The starting design is an antibody Fv that sits against a helical face of a carrier domain-containing protein from Amycolatopsis, its light chain reaching into the neighboring loops.

Target: MRDFEIHALIKQLLLADNASVAELEVDGATSLATGGLELTSLELIRLLVGLEESLDIELDDEMIMNSHFGTVDDVVELVGRGLANSGRELSTTSSS

Starting Fv: VH: QVQLQQSGTELMRPGASVKISCKAFGYTFTDFLMNWMKQRPGQGLDWIGYIVTQYGKTTNNRKFKGKATLTVDRSSSTAYMELSSLTSEDSAVYYCARNREGDTGLAYWGQGTLVTVSA VL: DIVLTQSPTYLAVSLGQRATISCRASESLGGGFDSFMHWYQQKPGQPPKLLIYRASNLNSGIPARFSGSGSRTDFTLTINPVETDDVATYYCQQDGILSSTFGSGTKLEIK

Folding the sequences together gives this model.
Amino acid sequence: MRDFEIHALIKQLLLADNASVAELEVDGATSLATGGLELTSLELIRLLVGLEESLDIELDDEMIMNSHFGTVDDVVELVGRGLANSGRELSTTSSS
Amino acid sequence: QVQLQQSGTELMRPGASVKISCKAFGYTFTDFLMNWMKQRPGQGLDWIGYIVTQYGKTTNNRKFKGKATLTVDRSSSTAYMELSSLTSEDSAVYYCARNREGDTGLAYWGQGTLVTVSA
Amino acid sequence: DIVLTQSPTYLAVSLGQRATISCRASESLGGGFDSFMHWYQQKPGQPPKLLIYRASNLNSGIPARFSGSGSRTDFTLTINPVETDDVATYYCQQDGILSSTFGSGTKLEIK
Repeated sequence: MRDFEIHALIKQLLLADNASVAELEVDGATSLATGGLELTSLELIRLLVGLEESLDIELDDEMIMNSHFGTVDDVVELVGRGLANSGRELSTTSSS
Repeated sequence: QVQLQQSGTELMRPGASVKISCKAFGYTFTDFLMNWMKQRPGQGLDWIGYIVTQYGKTTNNRKFKGKATLTVDRSSSTAYMELSSLTSEDSAVYYCARNREGDTGLAYWGQGTLVTVSA
Repeated sequence: DIVLTQSPTYLAVSLGQRATISCRASESLGGGFDSFMHWYQQKPGQPPKLLIYRASNLNSGIPARFSGSGSRTDFTLTINPVETDDVATYYCQQDGILSSTFGSGTKLEIK
């Protein structure tokens, strides 16, 4: 699974809760907070659980507690740990 | 209107288990978290945990792990909390509560369920 | 876990005056997704009622004489002017992704 696919999934999940996300460019550097997506704790919780369900991975409390939530890339990194924990890997190769 | 209706008073013996219900009305059940709180007579509030109703994923206060189990039945828009291995320390009023739309903060509360554990 | 210390435990205020209730967090709150502070009113035999969310936002249907302020570790609920309907116990609450705690409560009385 490639990073841009995870970015697209993140945007898709957030759109379900907030239509204003459609107007935002979502890439790895996008802030989760002020000046970016402006997520509430509720929206972050729903995003993380939505990613678990969509990707069939587990993000346990220890992984979440050891994570930083500043940008979209921080969420991608957490997803990468969840994928690795299930025996899967993030692809670093992009194709076009 | 948004309403949370809890099951009635439970008179229980030590060592038993009890399951409390919280039925949601007036909103899309799966769009919100459901939180549970404990309040002993004349005392403050303890947060037990929440459940992400859409997915059934729970987060519990460490204090209540092994004590409280949170579940949902999405088809009936009902949240449940089961308390196991009851002791007199579990005698309390228990509340369910829903967050504000698009935010945290517990805007809607059930009426409370009294659980009394006696020998 | 974050401990919330409310002061005073009991507060007696003359009708029409200002009541100030303090909540101090053992760790800094706010900034991104750390935690948010909320305030509740509870009368005997009733569930808590949300007054203020995210430190300073007035919940729908709550009178404008209630206000919240503060950041990081020090938060304040202000009632001005105090009315007879305000006799209750007040709780602060912090919440975050993995945990939530409530303060010990402040009982407001009219003197």

Numbering is sequential along each chain. Heavy Leu33, Tyr50, Val52 and Tyr55 follow the target helix from Leu42 to Glu53, and heavy Lys57 forms a salt bridge with target Glu52. Light Phe33, Ile97 and Leu98 cover a largely nonpolar patch that includes target Leu44, Ile64 and Phe69. All structures and binding outcomes here are computed predictions, with no affinity measurements behind them.

Round 1 makes heavy T104I, which comes out ahead in the prediction and becomes the baseline. The threonine rests against target Ser41 and Leu42, whereas the isoleucine only grazes Ser41. A nonpolar side chain may suit this greasy neighborhood, but the contacts themselves don't explain the gain.

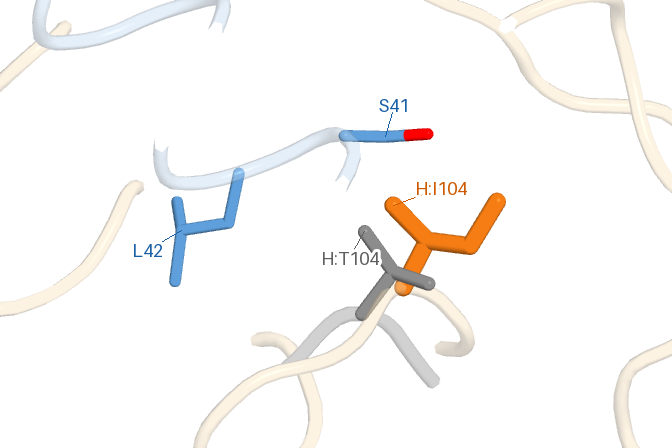
Heavy T104I beside target Ser41 and Leu42, with the old side chain gray, the new one orange and target residues blue. Throughout, dashed lines are the polar contacts of just the one model drawn; the discussion ignores those that don't recur across predictions.

Round 2 combines light F33A, I97E and L98E, and predicted affinity falls sharply. No reliable bound arrangement emerges. In the baseline, light Phe33 nestles among target Leu32, Leu39, Leu44 and Phe69, while light Ile97 and Leu98 cover Ile45 and Met65, respectively. Removing the ring and putting carboxylates on hydrophobic surface are both plausible costs.

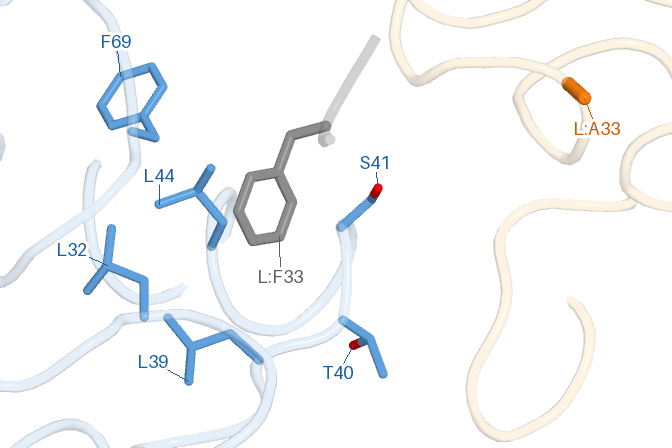
Light F33A, overlaid on the earlier pose, with target Leu32, Leu39, Leu44 and Phe69.

Round 3, heavy D31W, L33P and G102N, ranks far lower, with no dependable pose. Heavy Asp31 and Gly102 only brush the target, but heavy Leu33 lies against target Leu42 and Ile45. Proline could shorten that reach and distort the loop, although its effect isn't isolated.

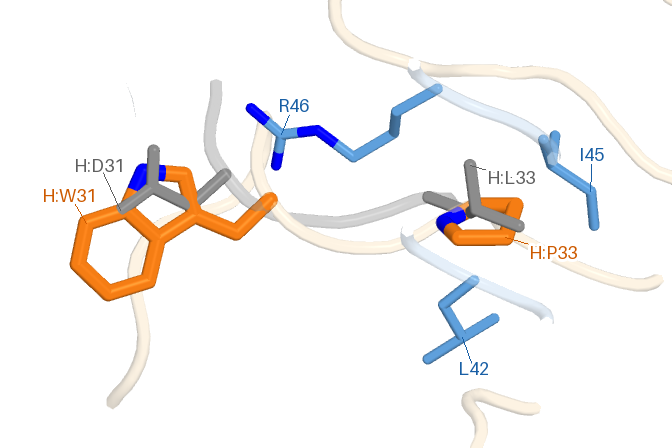
Heavy L33P and D31W near target Leu42, Ile45 and Arg46.

In round 4, heavy F32Y and Y55F with light F33E and R54K give a large predicted loss, and the Fv cannot be placed with confidence. The substitutions at heavy 32 and light 54 are conservative and peripheral. Heavy 55 loses its hydroxyl, but the likelier problem is a charge replacing the light Phe33 ring among the target's leucines.

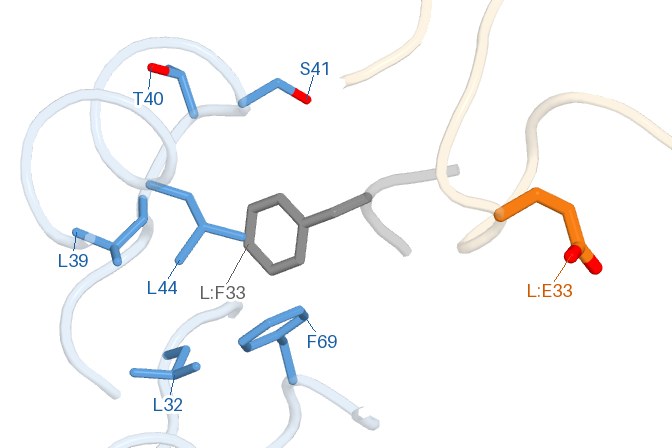
Light F33E, superimposed on the earlier pose, with target Leu32, Leu39, Leu44 and Phe69.

Round 5 tries heavy Y55F and N99D with light F33E, and lands far behind in the prediction. The binding mode is unresolved. Besides repeating the charge at light 33, it makes heavy Asn99 acidic right against target Leu42, where shedding water would probably be costly.

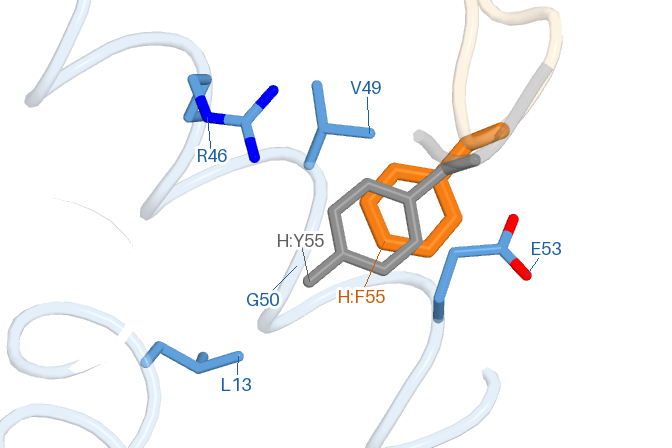
Heavy Y55F with target Leu13, Arg46, Val49, Gly50 and Glu53.

Round 6 brings heavy Y55F and G102Y with light R54T, which together are predicted to diminish binding greatly. No trustworthy pose appears, even with light Phe33 intact. Heavy Tyr55 normally lies across target Val49, Gly50 and Glu53, and phenylalanine keeps its ring. The lost hydroxyl could matter, as could the substitutions at the lightly touching heavy 102 and light 54.

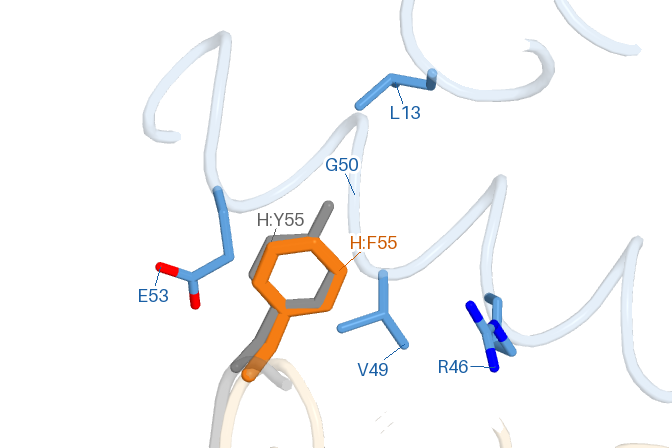
Heavy Y55F shown against target Val49, Gly50, Glu53 and nearby residues.

With heavy Q54K, Y55Q and N99E plus light L98F, round 7 ranks much lower. Heavy 54 gives up its hydrogen bond to target Arg46 and merely skims Glu53. Heavy Gln55 loses target Gly50, heavy Lys57 slips off Val49, and heavy Glu99 holds a charge against Leu42. Light Phe98 keeps target Ile64 and Met65, trading Asp61 for Phe69. A looser hold on the helix may account for the result.

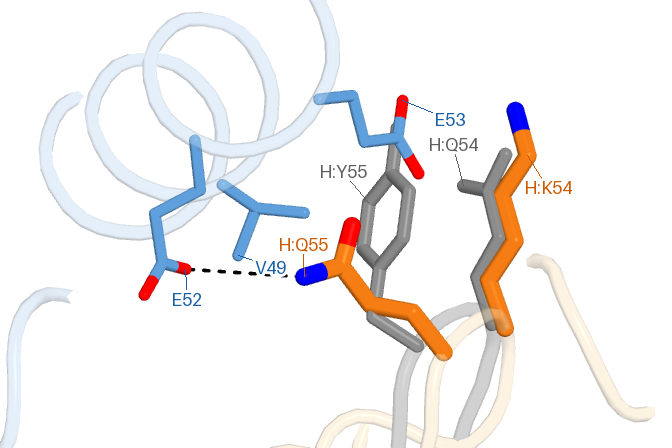
Heavy Y55Q and Q54K by target Val49, Glu52 and Glu53, with the old binder laid onto the new pose.

Round 8 substitutes heavy V52M, Q54K and Y55T, and predicted affinity drops steeply. The model settles on no convincing complex. Heavy Val52 and Tyr55 both rest on target Val49, so lengthening one and shrinking the other could spoil their fit just as the neighboring hydrogen bond to Arg46 is disturbed.

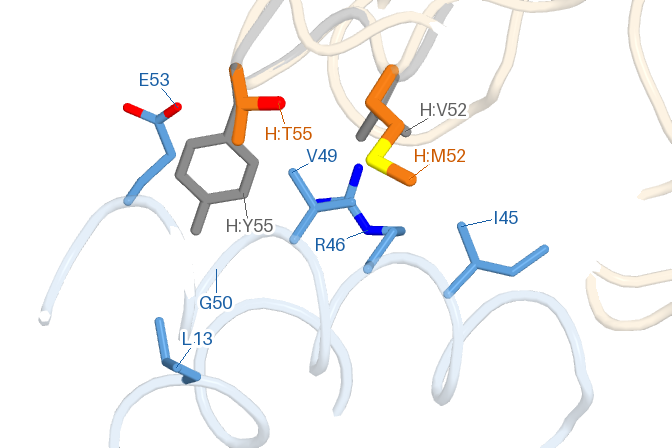
Heavy Y55T and V52M, overlaid on the earlier pose, near target Ile45, Val49 and Glu53.

Heavy Y55Q and N99W with light I97M make round 9 a major predicted loss, leaving the pose uncertain. The heavy 55 ring disappears, a bulky indole replaces the asparagine next to target Leu42, and a flexible methionine replaces the branched residue on target Leu44 and Ile45. Any of these could contribute.

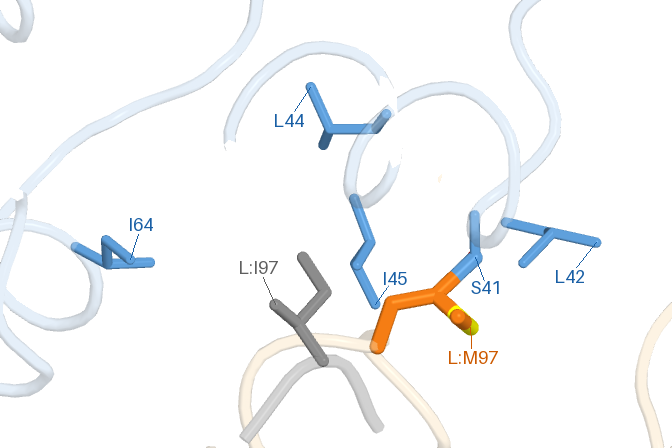
Light I97M among target Ser41, Leu42, Leu44, Ile45 and Ile64.

Round 10 tests heavy Y50T alone, and it comes out far behind in the prediction, without a credible pose. The tyrosine leans on target Ile45, which threonine is probably too short to reach. Here the loss can be assigned to a single position.

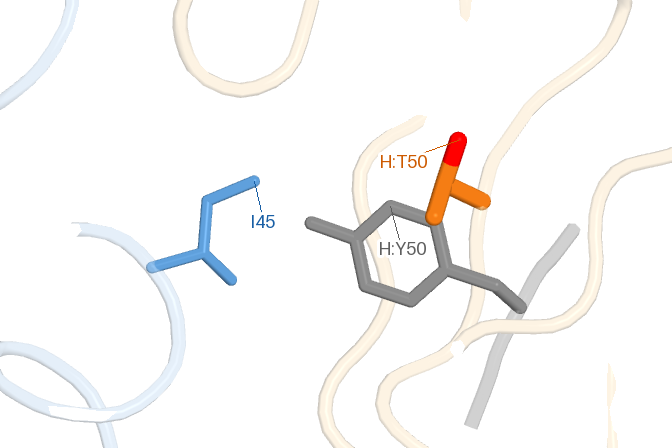
Heavy Y50T next to target Ile45.

Round 11 introduces heavy D31N, Q54K and L106P, which rank higher and form the new baseline. Heavy Lys54 exchanges the glutamine's hydrogen bond to target Arg46 for a salt bridge with Asp17, despite sitting near Arg46's positive charge. Heavy Asn31 still just grazes the target, heavy Pro106 has no steady contact, and heavy Ile104 now meets target Ile45. The salt bridge is an attractive explanation, but Q54K also appears in rounds 7 and 8, so context evidently matters.

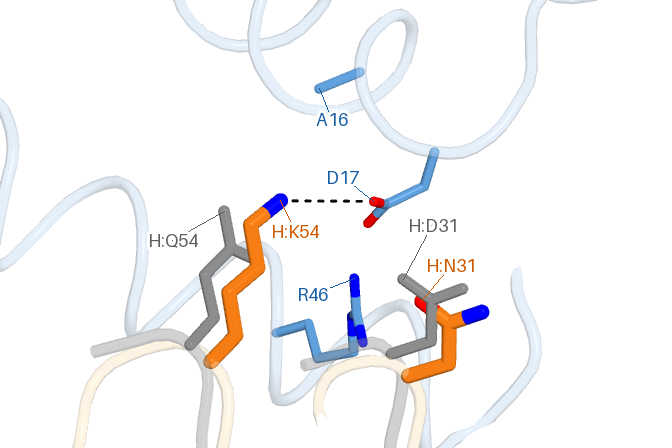
Heavy Q54K and D31N with target Ala16, Asp17 and Arg46.

Round 12 is heavy G102D by itself, and the predicted loss is severe, with no reliable placement. The glycine sits close to target Thr40, Ser41 and Leu42 but hardly engages them. A short carboxylate may be poorly accommodated on this acidic target, though those faint contacts don't establish why.

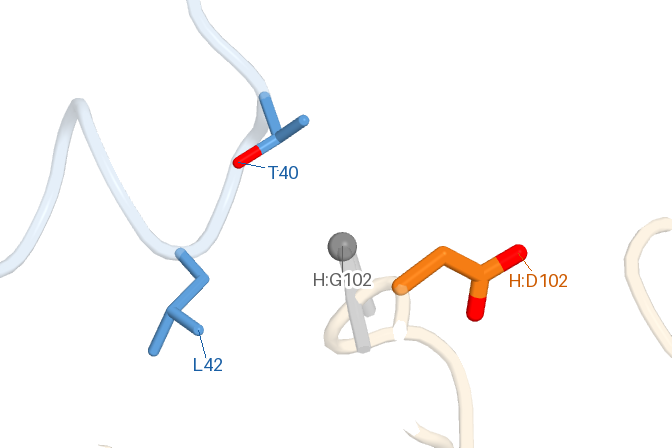
Heavy G102D, superimposed on the earlier pose, beside target Thr40 and Leu42.

In round 13, light F33Y, F36W and L98D send predicted affinity far down, and the docking becomes uncertain. Light 33 adds a hydroxyl in its mostly nonpolar site, and light 36 grows near target Ser41. Light Asp98 would face target Ile64, Met65 and the like-charged Asp61, probably a poor match.

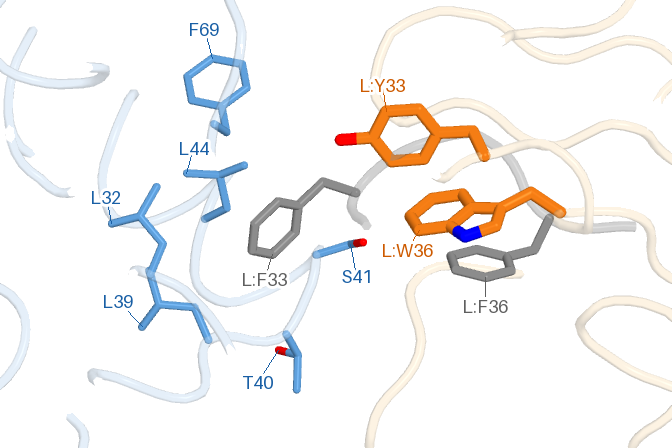
Light F33Y and F36W, overlaid on the earlier pose, with target Leu39, Ser41, Leu44 and Phe69.

Round 14, heavy T30Y, Y55K and G102A, ranks far lower and yields no well-defined complex. Heavy Thr30 hydrogen-bonds to target Arg46 through the backbone, a link that a bulky substitution might shift, and heavy 102 gains just a methyl. Heavy Lys55 could in principle pair with target Glu53, but lacks the flat ring that covers Val49 and Gly50.

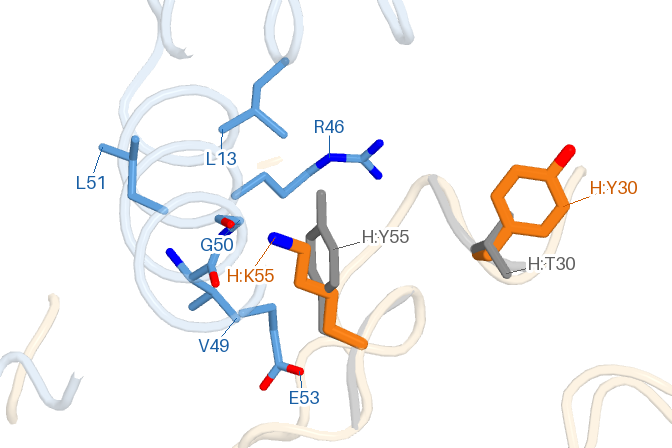
Heavy Y55K and T30Y, placed on the earlier pose, near target Arg46, Val49, Gly50 and Glu53.

Heavy L33W, the only substitution in round 15, is predicted to diminish binding drastically. No pose is convincing. Leucine here fits against target Leu42, and tryptophan is presumably too large. Together with the proline variant, this suggests that shape matters as well as hydrophobicity.

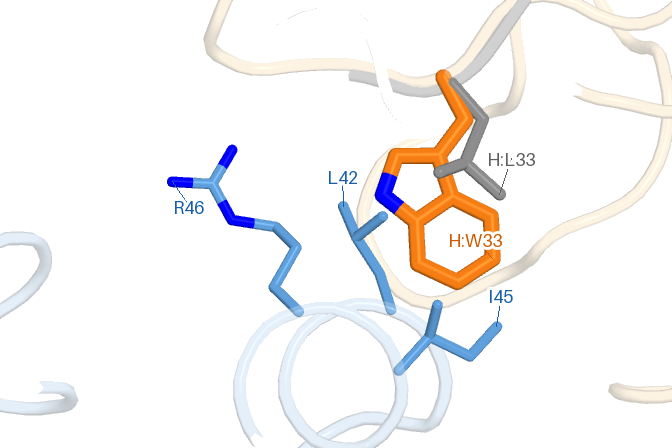
Heavy L33W, overlaid on the earlier pose, with target Leu42, Ile45 and Arg46.

Round 16 pairs heavy D103E with light G30E, G32D and N59Q for a predicted gain, and all are carried forward. Light Asp32 now touches target Ala33. Heavy Glu103 still only brushes target Leu42, and light 30 and 59 make no lasting contact. Meanwhile, heavy Gly102 forms backbone-to-backbone hydrogen bonds with target Ser41 and Leu42, and light Phe33 trades Ser41 for Ala33. The loops may be seated better, but no single substitution can take the credit.

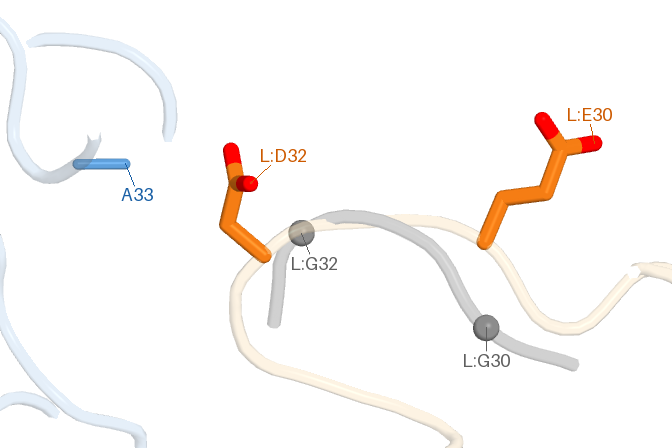
Light G32D and G30E near target Ala33.

Round 17 makes heavy T58A and G102K with light D34G, a set that is predicted to boost binding and is kept. Heavy Lys102 rests on target Thr40 in place of the glycine's backbone hydrogen bonds. Light Gly34 newly grazes target Ser41, while heavy 58 stays out of steady contact. Heavy 102 can therefore carry a side chain in this setting, and the rise in net charge may suit the acidic target, although no new salt bridge appears at these positions.

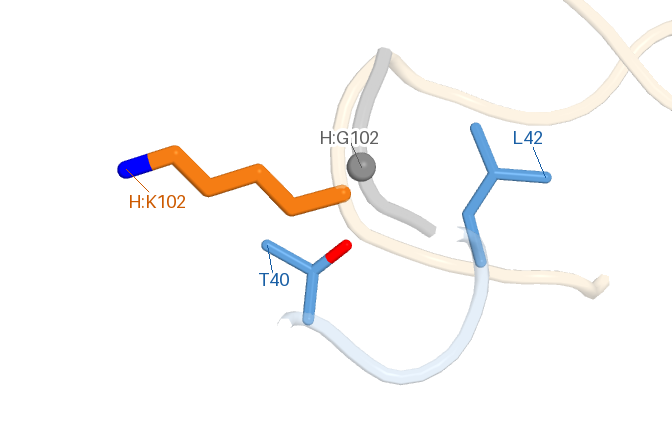
Heavy G102K beside target Thr40 and Leu42.

The round 17 design is the best overall, ranking far above the start with a confidently predicted interface. It carries heavy D31N, Q54K, T58A, G102K, D103E, T104I and L106P, plus light G30E, G32D, D34G and N59Q.

Final Fv: VH: QVQLQQSGTELMRPGASVKISCKAFGYTFTNFLMNWMKQRPGQGLDWIGYIVTKYGKATNNRKFKGKATLTVDRSSSTAYMELSSLTSEDSAVYYCARNREKEIGPAYWGQGTLVTVSA VL: DIVLTQSPTYLAVSLGQRATISCRASESLEGDFGSFMHWYQQKPGQPPKLLIYRASNLQSGIPARFSGSGSRTDFTLTINPVETDDVATYYCQQDGILSSTFGSGTKLEIK

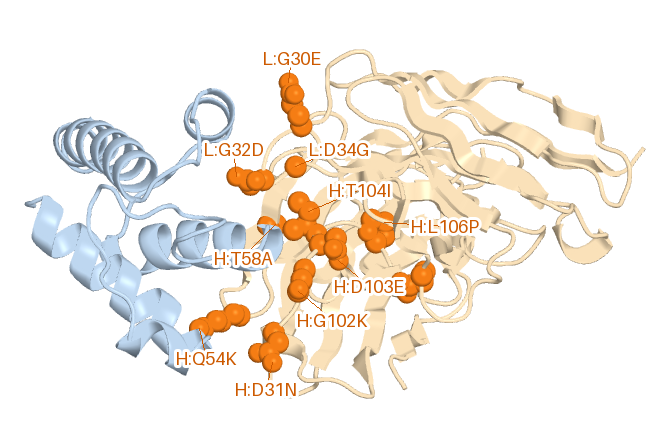
The whole final complex, with the target pale blue, the binder pale orange and side chains that differ from the start as orange spheres.

For this target, the predictions favor a close-fitting hydrophobic center. Single substitutions support leucine at heavy 33, tyrosine at heavy 50 and isoleucine at heavy 104, all gathered around target Leu42 and Ile45. The models also favor keeping light Phe33 among target Leu32, Leu39, Leu44 and Phe69, light Ile97 on Ile45, light Leu98 on Ile64 and Met65, and heavy Val52 and Tyr55 over Val49, though these are only ever changed in combination.

Charge is best placed around that center, with heavy Lys54 reaching target Asp17, heavy Lys57 reaching Glu52, and heavy Lys102 lying on Thr40. The predictions argue against shrinking heavy 50 to threonine, enlarging heavy 33 to tryptophan or putting aspartate at heavy 102. More tentatively, they disfavor replacing heavy Tyr55 or setting acidic side chains on the nonpolar surface at heavy 99 and light 33, 97 and 98.